# Shaping a nanobody to a bacterial UspA domain

A phenylalanine on a loop of the target, a bacterial UspA domain-containing protein, is the most distinctive residue of this site. Beside it lie helices that mix hydrophobic and charged side chains. The binder is a nanobody, numbered sequentially along its chain rather than by an antibody scheme. All structures here are computed, and every effect on binding is a prediction, not a measurement.

Target sequence: MKMIILAISTTRQSPKTVEYALETAKAQGAKLLGLFIVDPSLPDGIFAKLTDIGFIGDKPSEHLHQSILKEYENRATKRLMEICEMSKAKGLECETIIREGEFLKECLDVIKEKKADMVILTRAKRSYLSRFLFGSAVSELMKYAPCPVKVVEEN

Starting nanobody: QVQLVESGGGSVQPGGSLRLSCVVSGYTVGDLPFGWFRQVPGKGLEWVSGIIERFNSTYYADSVKGRFTISQDNAKNTVYLQMNSLKPEDTAMYYCAALHIDFDTLRFHDYWGKGTQVTVSS

Predicted structure:
Amino acid sequence: MKMIILAISTTRQSPKTVEYALETAKAQGAKLLGLFIVDPSLPDGIFAKLTDIGFIGDKPSEHLHQSILKEYENRATKRLMEICEMSKAKGLECETIIREGEFLKECLDVIKEKKADMVILTRAKRSYLSRFLFGSAVSELMKYAPCPVKVVEEN
Amino acid sequence: QVQLVESGGGSVQPGGSLRLSCVVSGYTVGDLPFGWFRQVPGKGLEWVSGIIERFNSTYYADSVKGRFTISQDNAKNTVYLQMNSLKPEDTAMYYCAALHIDFDTLRFHDYWGKGTQVTVSS
Repeated sequence: MKMIILAISTTRQSPKTVEYALETAKAQGAKLLGLFIVDPSLPDGIFAKLTDIGFIGDKPSEHLHQSILKEYENRATKRLMEICEMSKAKGLECETIIREGEFLKECLDVIKEKKADMVILTRAKRSYLSRFLFGSAVSELMKYAPCPVKVVEEN
Repeated sequence: QVQLVESGGGSVQPGGSLRLSCVVSGYTVGDLPFGWFRQVPGKGLEWVSGIIERFNSTYYADSVKGRFTISQDNAKNTVYLQMNSLKPEDTAMYYCAALHIDFDTLRFHDYWGKGTQVTVSS
């Protein structure tokens, strides 16, 4: 059975990307793998801002940093469950994976581990990560991935 | 629209107690970091206390530790500051503030109430 990876790194709605992934998987009789990659820079940014504006004082808090990271993991789980529910509604098999790390490295690792036949990415306006994914990381993914890479534009 | 309305200020003698309330509309209090800040005329804004209930975390400035307690009542959409053992130096305008965080974009927006006056004097 063919496998299509939908790789995401935000909880923002991506209806064009999800629709494309579901239609492609259905047309190819493929299994869908939802891959959520948590970028460590997001928890760091939240922590820095909370410290900057003084809501938590100026003392170090490793516990707070870990709580922020766990919050991102919880959000990733919820988003992937939503995507799998949509996949099941269309009669598709769905698997989910959450990774923490640099997007390029983790995405390539999963593509190789699962022997993916295609990977689909989203590009969304106003996403912190969309500029990053549009830049060198997407270009390097296209260069090094052992399968086709599709980038879907979100409005 | 997110709106914050403080109440519960007033005049008390040293050693007295007050409870400030911050009623929040347009947002559910369980999802945002909240803080209490204070300002004495002619001085800068001073952070007093913060709460992030989702992370079960409360924070206090050294000057108020052991005397003030921040808490949240999600059913009433309200944040509280219990102030005990009040001192003349606690005299200030007290503001409730909330921070909206977009976890996907790292965009932040802070919301402020208009303040409630606390006066501690003989």

That loop residue, the target's Phe55, initially meets the binder's Phe37, Trp47, Ala97 and Leu99. The binder has its own Phe55, in CDR2, which rests on the target's Leu64, Ser67, Ile68 and Glu71. CDR3 stretches from the target's Thr10–Arg12 loop to the helix bearing Ile46 and Lys49. Every change below is made in the binder, on the best design so far.

## 1. Position 110

Glutamate in place of Asp110 is predicted to stabilize the complex. The CDR3 aspartate has no lasting contact with the target, whereas glutamate forms a salt bridge with the target's Lys49, probably because its extra methylene gives the same charge more reach. The binder's Leu99 also settles against that lysine, and Pro33 against the target's Phe55. This mutant becomes the best design so far.

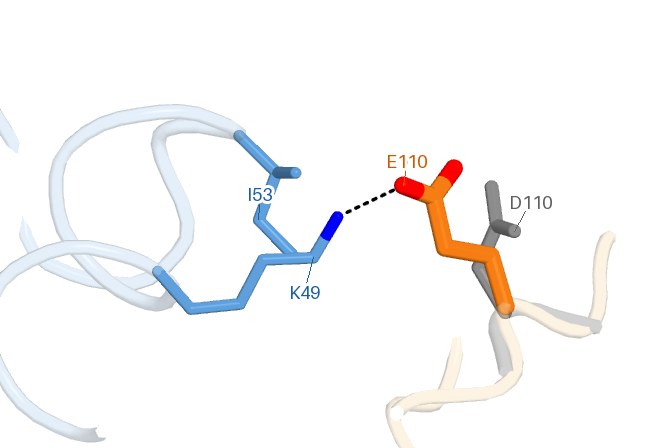
Glutamate in place of Asp110, with the old side chain gray, the new one orange and the target's Lys49 and Ile53 blue. Here and below, any dashes link polar atoms that lie close in one sampled model; the text goes by what most predictions agree on, which may be fewer bonds.

## 2. Positions 59, 105, 108 and 110

In the computational screen, leucine in place of Tyr59, glutamine in place of Thr105, tyrosine in place of Phe108 and proline in place of Glu110 are together predicted to weaken binding greatly. No reliable pose emerges, so only the old contacts offer clues. Proline cannot pair with the target's Lys49 and constrains the backbone, while the other changes alter side chains lying on the target's Ile56 and Ile46. None is kept.

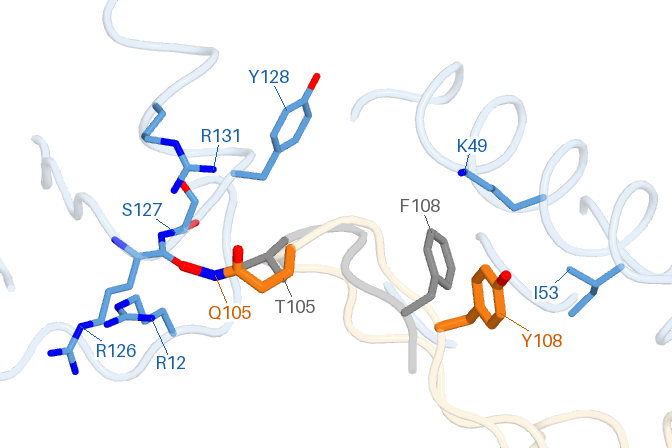
Tyrosine in place of Phe108 and glutamine in place of Thr105, with the target's Arg12, Lys49, Ile53 and Tyr128.

## 3. Positions 54, 97 and 101

All told, the mutant with glycine in place of both Arg54 and Ala97, and threonine in place of Ile101, is expected to bind far more weakly. The model cannot place it with confidence. It gives up the arginine's salt bridge to the target's Glu71 and puts a polar group where isoleucine lay on the target's Ile46. Two new glycines may also loosen the loops. It is set aside.

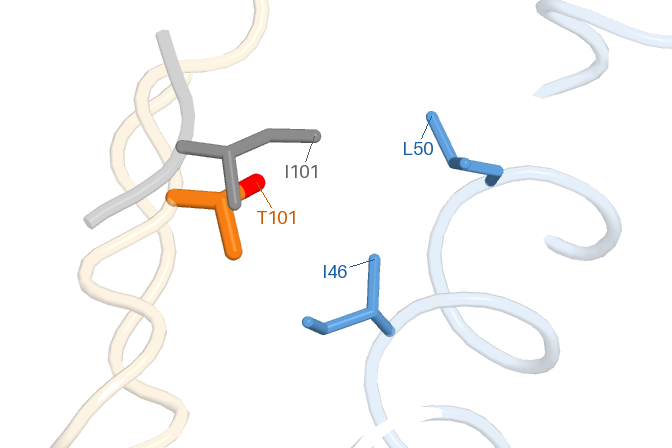
Threonine in place of Ile101, with the target's Ile46 and Leu50.

## 4. Positions 57, 100, 106 and 107

Predicted affinity turns out higher with leucine in place of Ser57, tyrosine in place of His100, valine in place of Leu106 and serine in place of Arg107. Where serine only grazes the target's His63, Leu57 lies against both His63 and Leu64. Val106 keeps the target's Leu42 and Ile46, leaves Leu129, and adds Gly45 and Lys49, including a backbone hydrogen bond to the lysine. Position 107 loses its hydrogen bond to the backbone of the target's Arg126, and position 100 stays out of steady contact.

Broader hydrophobic contact plausibly outweighs the losses, though no one change can be credited. All four carry forward.

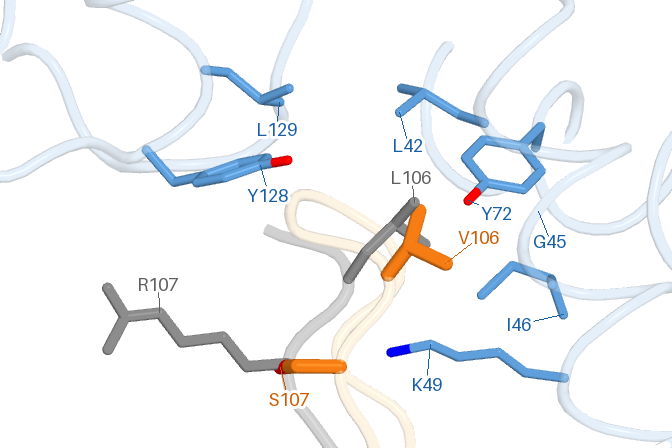
Valine in place of Leu106 and serine in place of Arg107, with the target's Leu42, Gly45, Ile46 and Lys49.

## 5. Positions 34, 56, 57 and 58

Methionine in place of Phe34, aspartate in place of Asn56, glutamate in place of Leu57 and isoleucine in place of Thr58 destabilize the modelled complex. Glu57 keeps leucine's partners and adds hydrogen bonds to the target's His63 and the backbone of Leu64. The other three make little or no contact, while the binder's Phe37, Ile52 and Ile101 lose packing. The new bonds may not repay the cost of shielding a charge from water. Leu57 and the other originals stay.

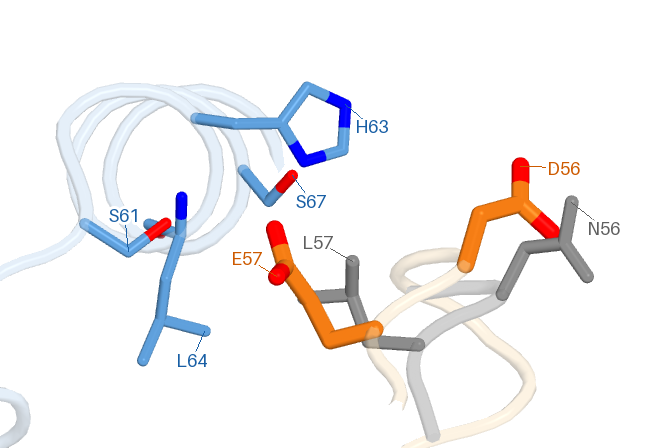
Glutamate in place of Leu57 and aspartate in place of Asn56, with the target's His63, Leu64 and Ser67.

## 6. Positions 35, 55, 101 and 102

The screen predicts much weaker binding for tyrosine in place of Gly35, asparagine in place of Phe55, tyrosine in place of Ile101 and tryptophan in place of Asp102. No credible pose is found. Asparagine is a small, polar substitute for the ring that covers the target's Leu64 and Ile68, and tryptophan forfeits a salt bridge to the target's Arg12. Three bulky additions could also crowd the interface. The mutant is dropped.

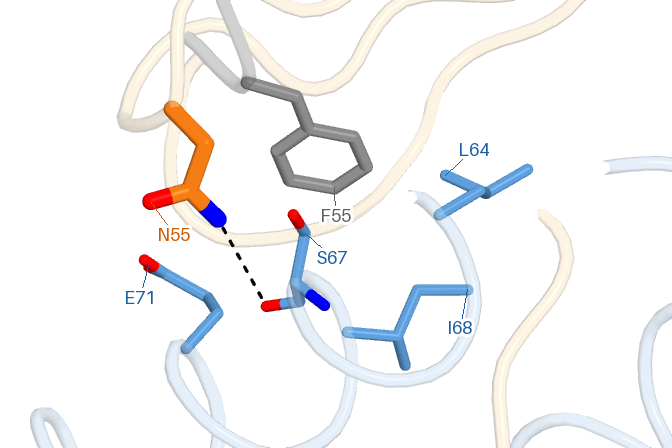
Asparagine in place of the binder's Phe55, with the target's Leu64, Ser67, Ile68 and Glu71.

## 7. Positions 55, 102 and 105

Overall, the mutant with glutamine in place of Phe55, tryptophan in place of Asp102 and valine in place of Thr105 is computed to bind far more weakly. It too lacks a dependable pose. Like mutant 6, it removes both the CDR2 ring and the charge facing the target's Arg12, so either loss, or both, could be responsible. The best design so far stands.

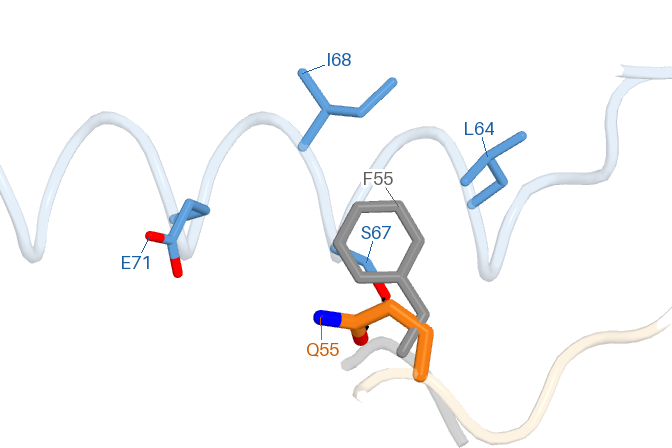
Glutamine in place of the binder's Phe55, with the target's Leu64, Ser67, Ile68 and Glu71.

## 8. Positions 35, 97 and 105

Modelled affinity comes out higher with alanine in place of Gly35, phenylalanine in place of Ala97 and isoleucine in place of Thr105. Position 97 moves from the target's Phe55 to its Ile53, a good hydrophobic partner for a ring. Ala35 and Ile105 only brush the target. Around the target's Phe55, the binder's Pro33 and Ile52 come into contact, while Phe37 loses its packing and Trp47 a hydrogen bond. This rearrangement may give a snugger fit, and all three changes are retained.

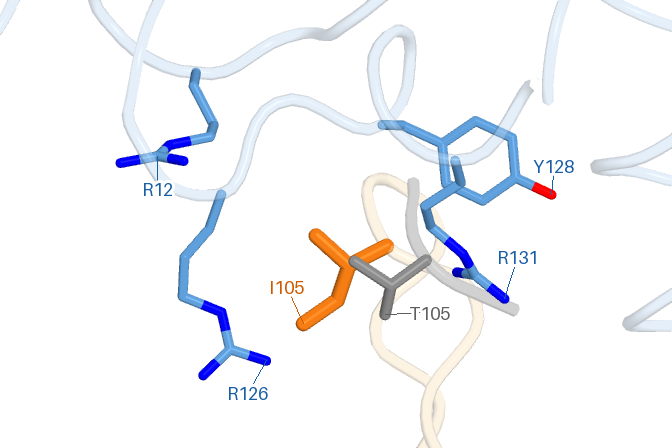
Isoleucine in place of Thr105, with the target's Arg12, Arg126 and Tyr128.

## 9. Position 105

Threonine in place of Ile105 leaves the predicted stability about unchanged. Both side chains only skim the target near Tyr128, and losing the binder's Tyr59 and Lys65 packing against the target's Lys59 and Asp58 has no clear cost. This reversal suggests that mutant 8 owes its gain to position 35, position 97 or both. Ile105 remains.

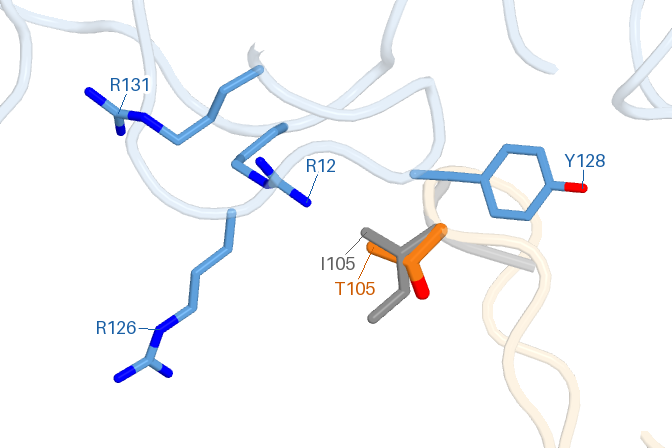
Threonine in place of Ile105, with the target's Arg12, Arg126 and Tyr128.

## 10. Positions 57, 58, 103 and 104

In the screen, tryptophan in place of Leu57, isoleucine in place of Thr58, leucine in place of Phe103 and asparagine in place of Asp104 are predicted to weaken binding sharply. Trp57 leaves the target's Lys59 and Leu64 for Leu50 and Ile56, and position 58 loses a backbone hydrogen bond to Lys59. Leu103 keeps the target's Tyr72 and Arg75 but loses Ile46, Glu71 and the backbone hydrogen bond to Tyr72. Asn104 holds the target's Thr11 by its side chain but loses that residue's backbone and Thr10. With both CDRs disturbed, the cause is probably shared. Nothing carries forward.

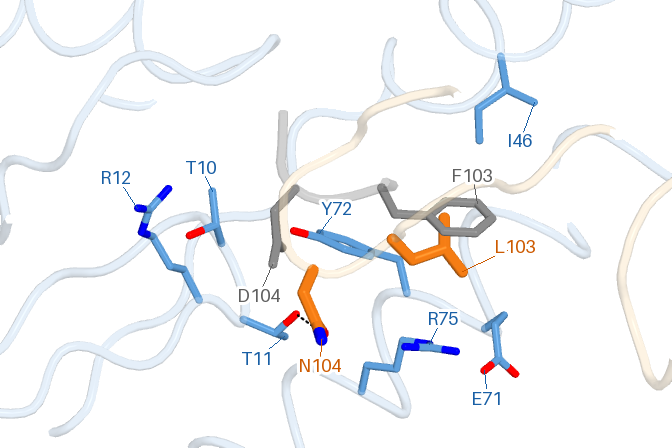
Asparagine in place of Asp104 and leucine in place of Phe103, with the target's Thr10, Thr11, Ile46, Tyr72 and Arg75.

## 11. Positions 59, 101 and 105

Taken as a whole, the mutant with methionine in place of Tyr59, valine in place of Ile101 and tryptophan in place of Ile105 is expected to bind much more weakly. Its placement on the target is uncertain. It removes a ring spanning the target's Phe55, Ile56 and Lys59 and shortens the side chain on the target's Ile46; the tryptophan may also be too large for its spot. These changes are discarded.

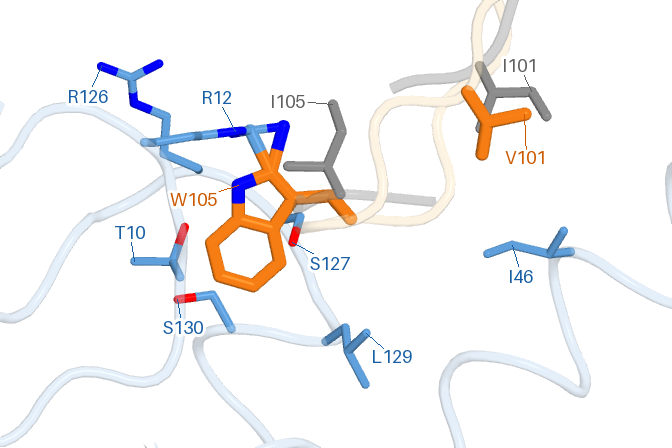
Tryptophan in place of Ile105 and valine in place of Ile101, with the target's Arg12, Ile46 and Arg126.

## 12. Positions 52, 55, 57 and 104

Predicted affinity turns out far lower with valine in place of Ile52, tyrosine in place of Phe55, isoleucine in place of Leu57 and asparagine in place of Asp104. Each change is chemically modest, yet no trustworthy pose results. Three reshape CDR2's fit against the target's Phe55, Leu64 and Ile68, and the fourth removes the charge beside the target's Thr11. Small mismatches may add up. The best design so far is kept.

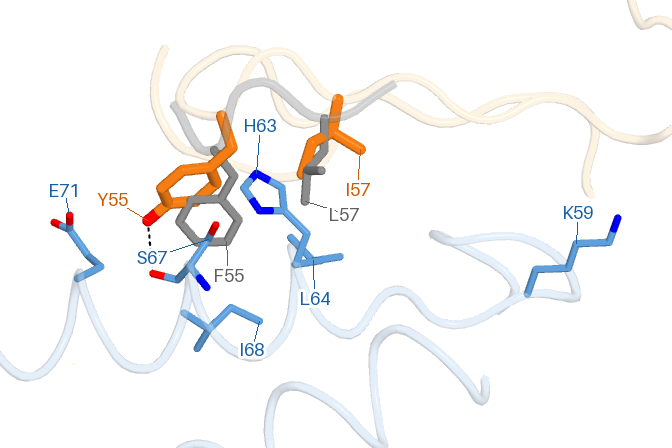
Tyrosine in place of the binder's Phe55 and isoleucine in place of Leu57, with the target's Lys59, Leu64 and Ile68.

## 13. Position 104

Glutamate in place of Asp104 leaves the modelled complex about as stable as before. It preserves the hydrogen bonds to the side chain and backbone of the target's Thr11, and adds one to Thr10 plus a salt bridge to Arg75. These extras bring no clear benefit, perhaps because the longer side chain has more flexibility to give up. Asp104 stays.

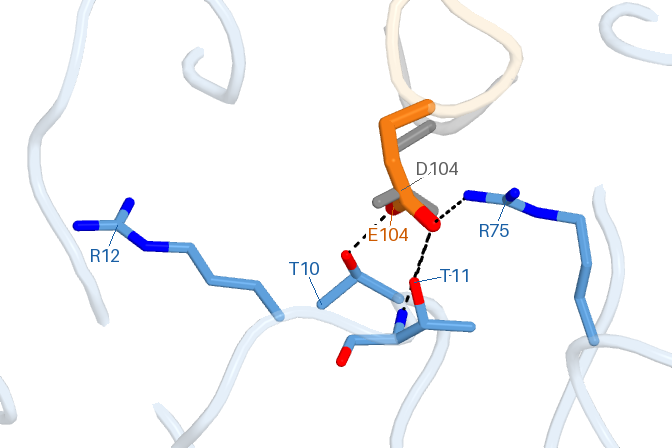
Glutamate in place of Asp104, with the target's Thr10, Thr11, Arg12 and Arg75.

## 14. Position 59

The screen predicts little change in binding for tryptophan in place of Tyr59. Both rings lie on the target's Phe55 and Ile56, and tryptophan swaps the target's Lys59 for Leu64. Either aromatic seems to cover the loop adequately, so tyrosine is retained.

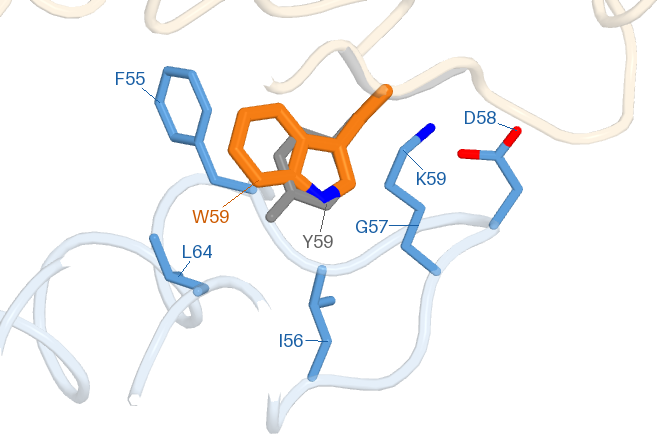
Tryptophan in place of Tyr59, with the target's Phe55, Ile56, Lys59 and Leu64.

## 15. Position 103

All told, the mutant with tryptophan in place of Phe103 is computed to bind about as well. It meets the same target residues, Ile46, Glu71, Tyr72 and Arg75, and keeps the backbone hydrogen bond to Tyr72. There appears to be room for the larger ring but no new partner for it. Phe103 remains.

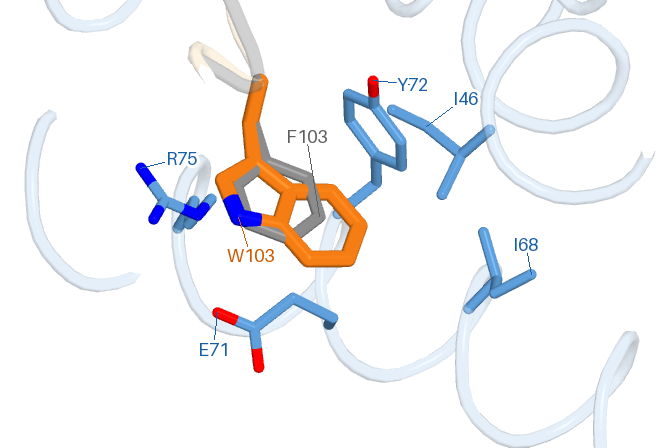
Tryptophan in place of Phe103, with the target's Ile46, Glu71, Tyr72 and Arg75.

## 16. Positions 52, 54, 105 and 106

Computed affinity is far lower with leucine in place of Ile52, tyrosine in place of Arg54, alanine in place of Ile105 and isoleucine in place of Val106. Tyr54 reduces the salt bridge with the target's Glu71 to a neutral hydrogen bond. Ile106 loses the target's Ile46, and the binder's Phe103 loses its backbone hydrogen bond to the target's Tyr72. Leu52 still meets the target's Phe55, and position 105 stays peripheral. The lost charge pair and a shifted CDR3 are plausible causes. The mutant is not adopted.

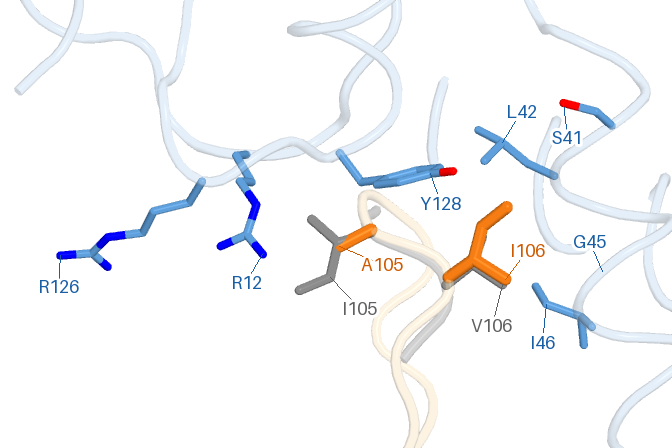
Isoleucine in place of Val106 and alanine in place of Ile105, with the target's Leu42, Gly45, Ile46 and Arg126.

## 17. Position 104

Histidine in place of Asp104 is predicted to destabilize the complex severely. It abandons the target's Thr10 and Thr11, instead resting on Arg12 and hydrogen bonding to its backbone. Since glutamate is tolerated here, the likely need is a carboxylate that accepts hydrogen bonds from Thr11 and suits the nearby arginines. Asp104 is kept.

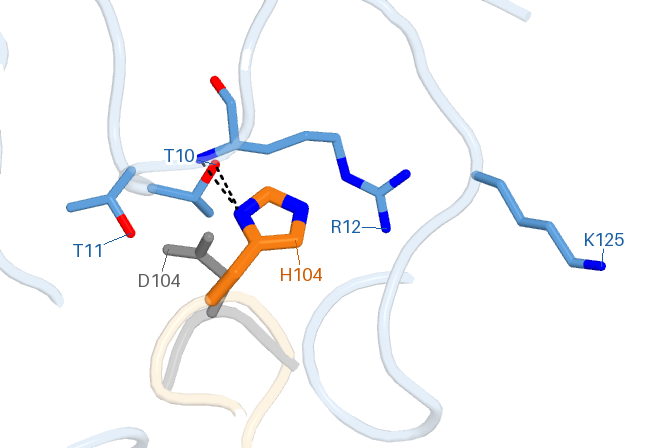
Histidine in place of Asp104, with the target's Thr10, Thr11 and Arg12.

## The resulting design

The best design overall is mutant 8, which also carries the changes from mutants 1 and 4. It is predicted to bind far better than the starting nanobody, and its interface is modelled with confidence.

Final nanobody: QVQLVESGGGSVQPGGSLRLSCVVSGYTVGDLPFAWFRQVPGKGLEWVSGIIERFNLTYYADSVKGRFTISQDNAKNTVYLQMNSLKPEDTAMYYCFALYIDFDIVSFHEYWGKGTQVTVSS

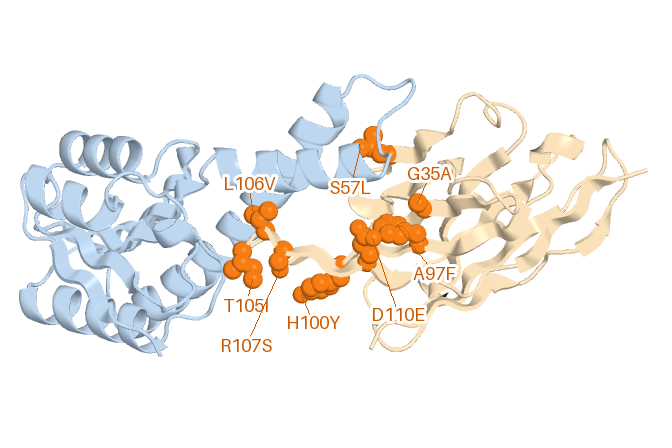
The whole final complex, with the target pale blue, the binder pale orange and side chains that differ from the start as orange spheres.

## What this target wants

The predictions favor hydrophobic cover for the target's Ile53, Phe55 and Ile56, supplied by the binder's Pro33, Phe37, Ile52, Phe97, Leu99 and a tyrosine or tryptophan at 59. On the helices, they favor the binder's Phe55 and Leu57 over the target's Leu64, and Ile101, Val106, Phe108 and a phenylalanine or tryptophan at 103 around the target's Ile46.

They also favor well-placed charges: glutamate at 110 to reach the target's Lys49, aspartate or glutamate at 104 for its Thr11, and probably arginine at 54 for its Glu71. Position 105 accepts threonine or isoleucine.

The predictions argue most directly against histidine at 104. Replacing the binder's Phe55, Arg54 or Ile101, or putting glutamate or tryptophan at 57, also accompanies weaker predicted binding, though only in combination with other changes. Larger rings and extra hydrogen bonds bring no predicted gain where the existing contacts are already well made.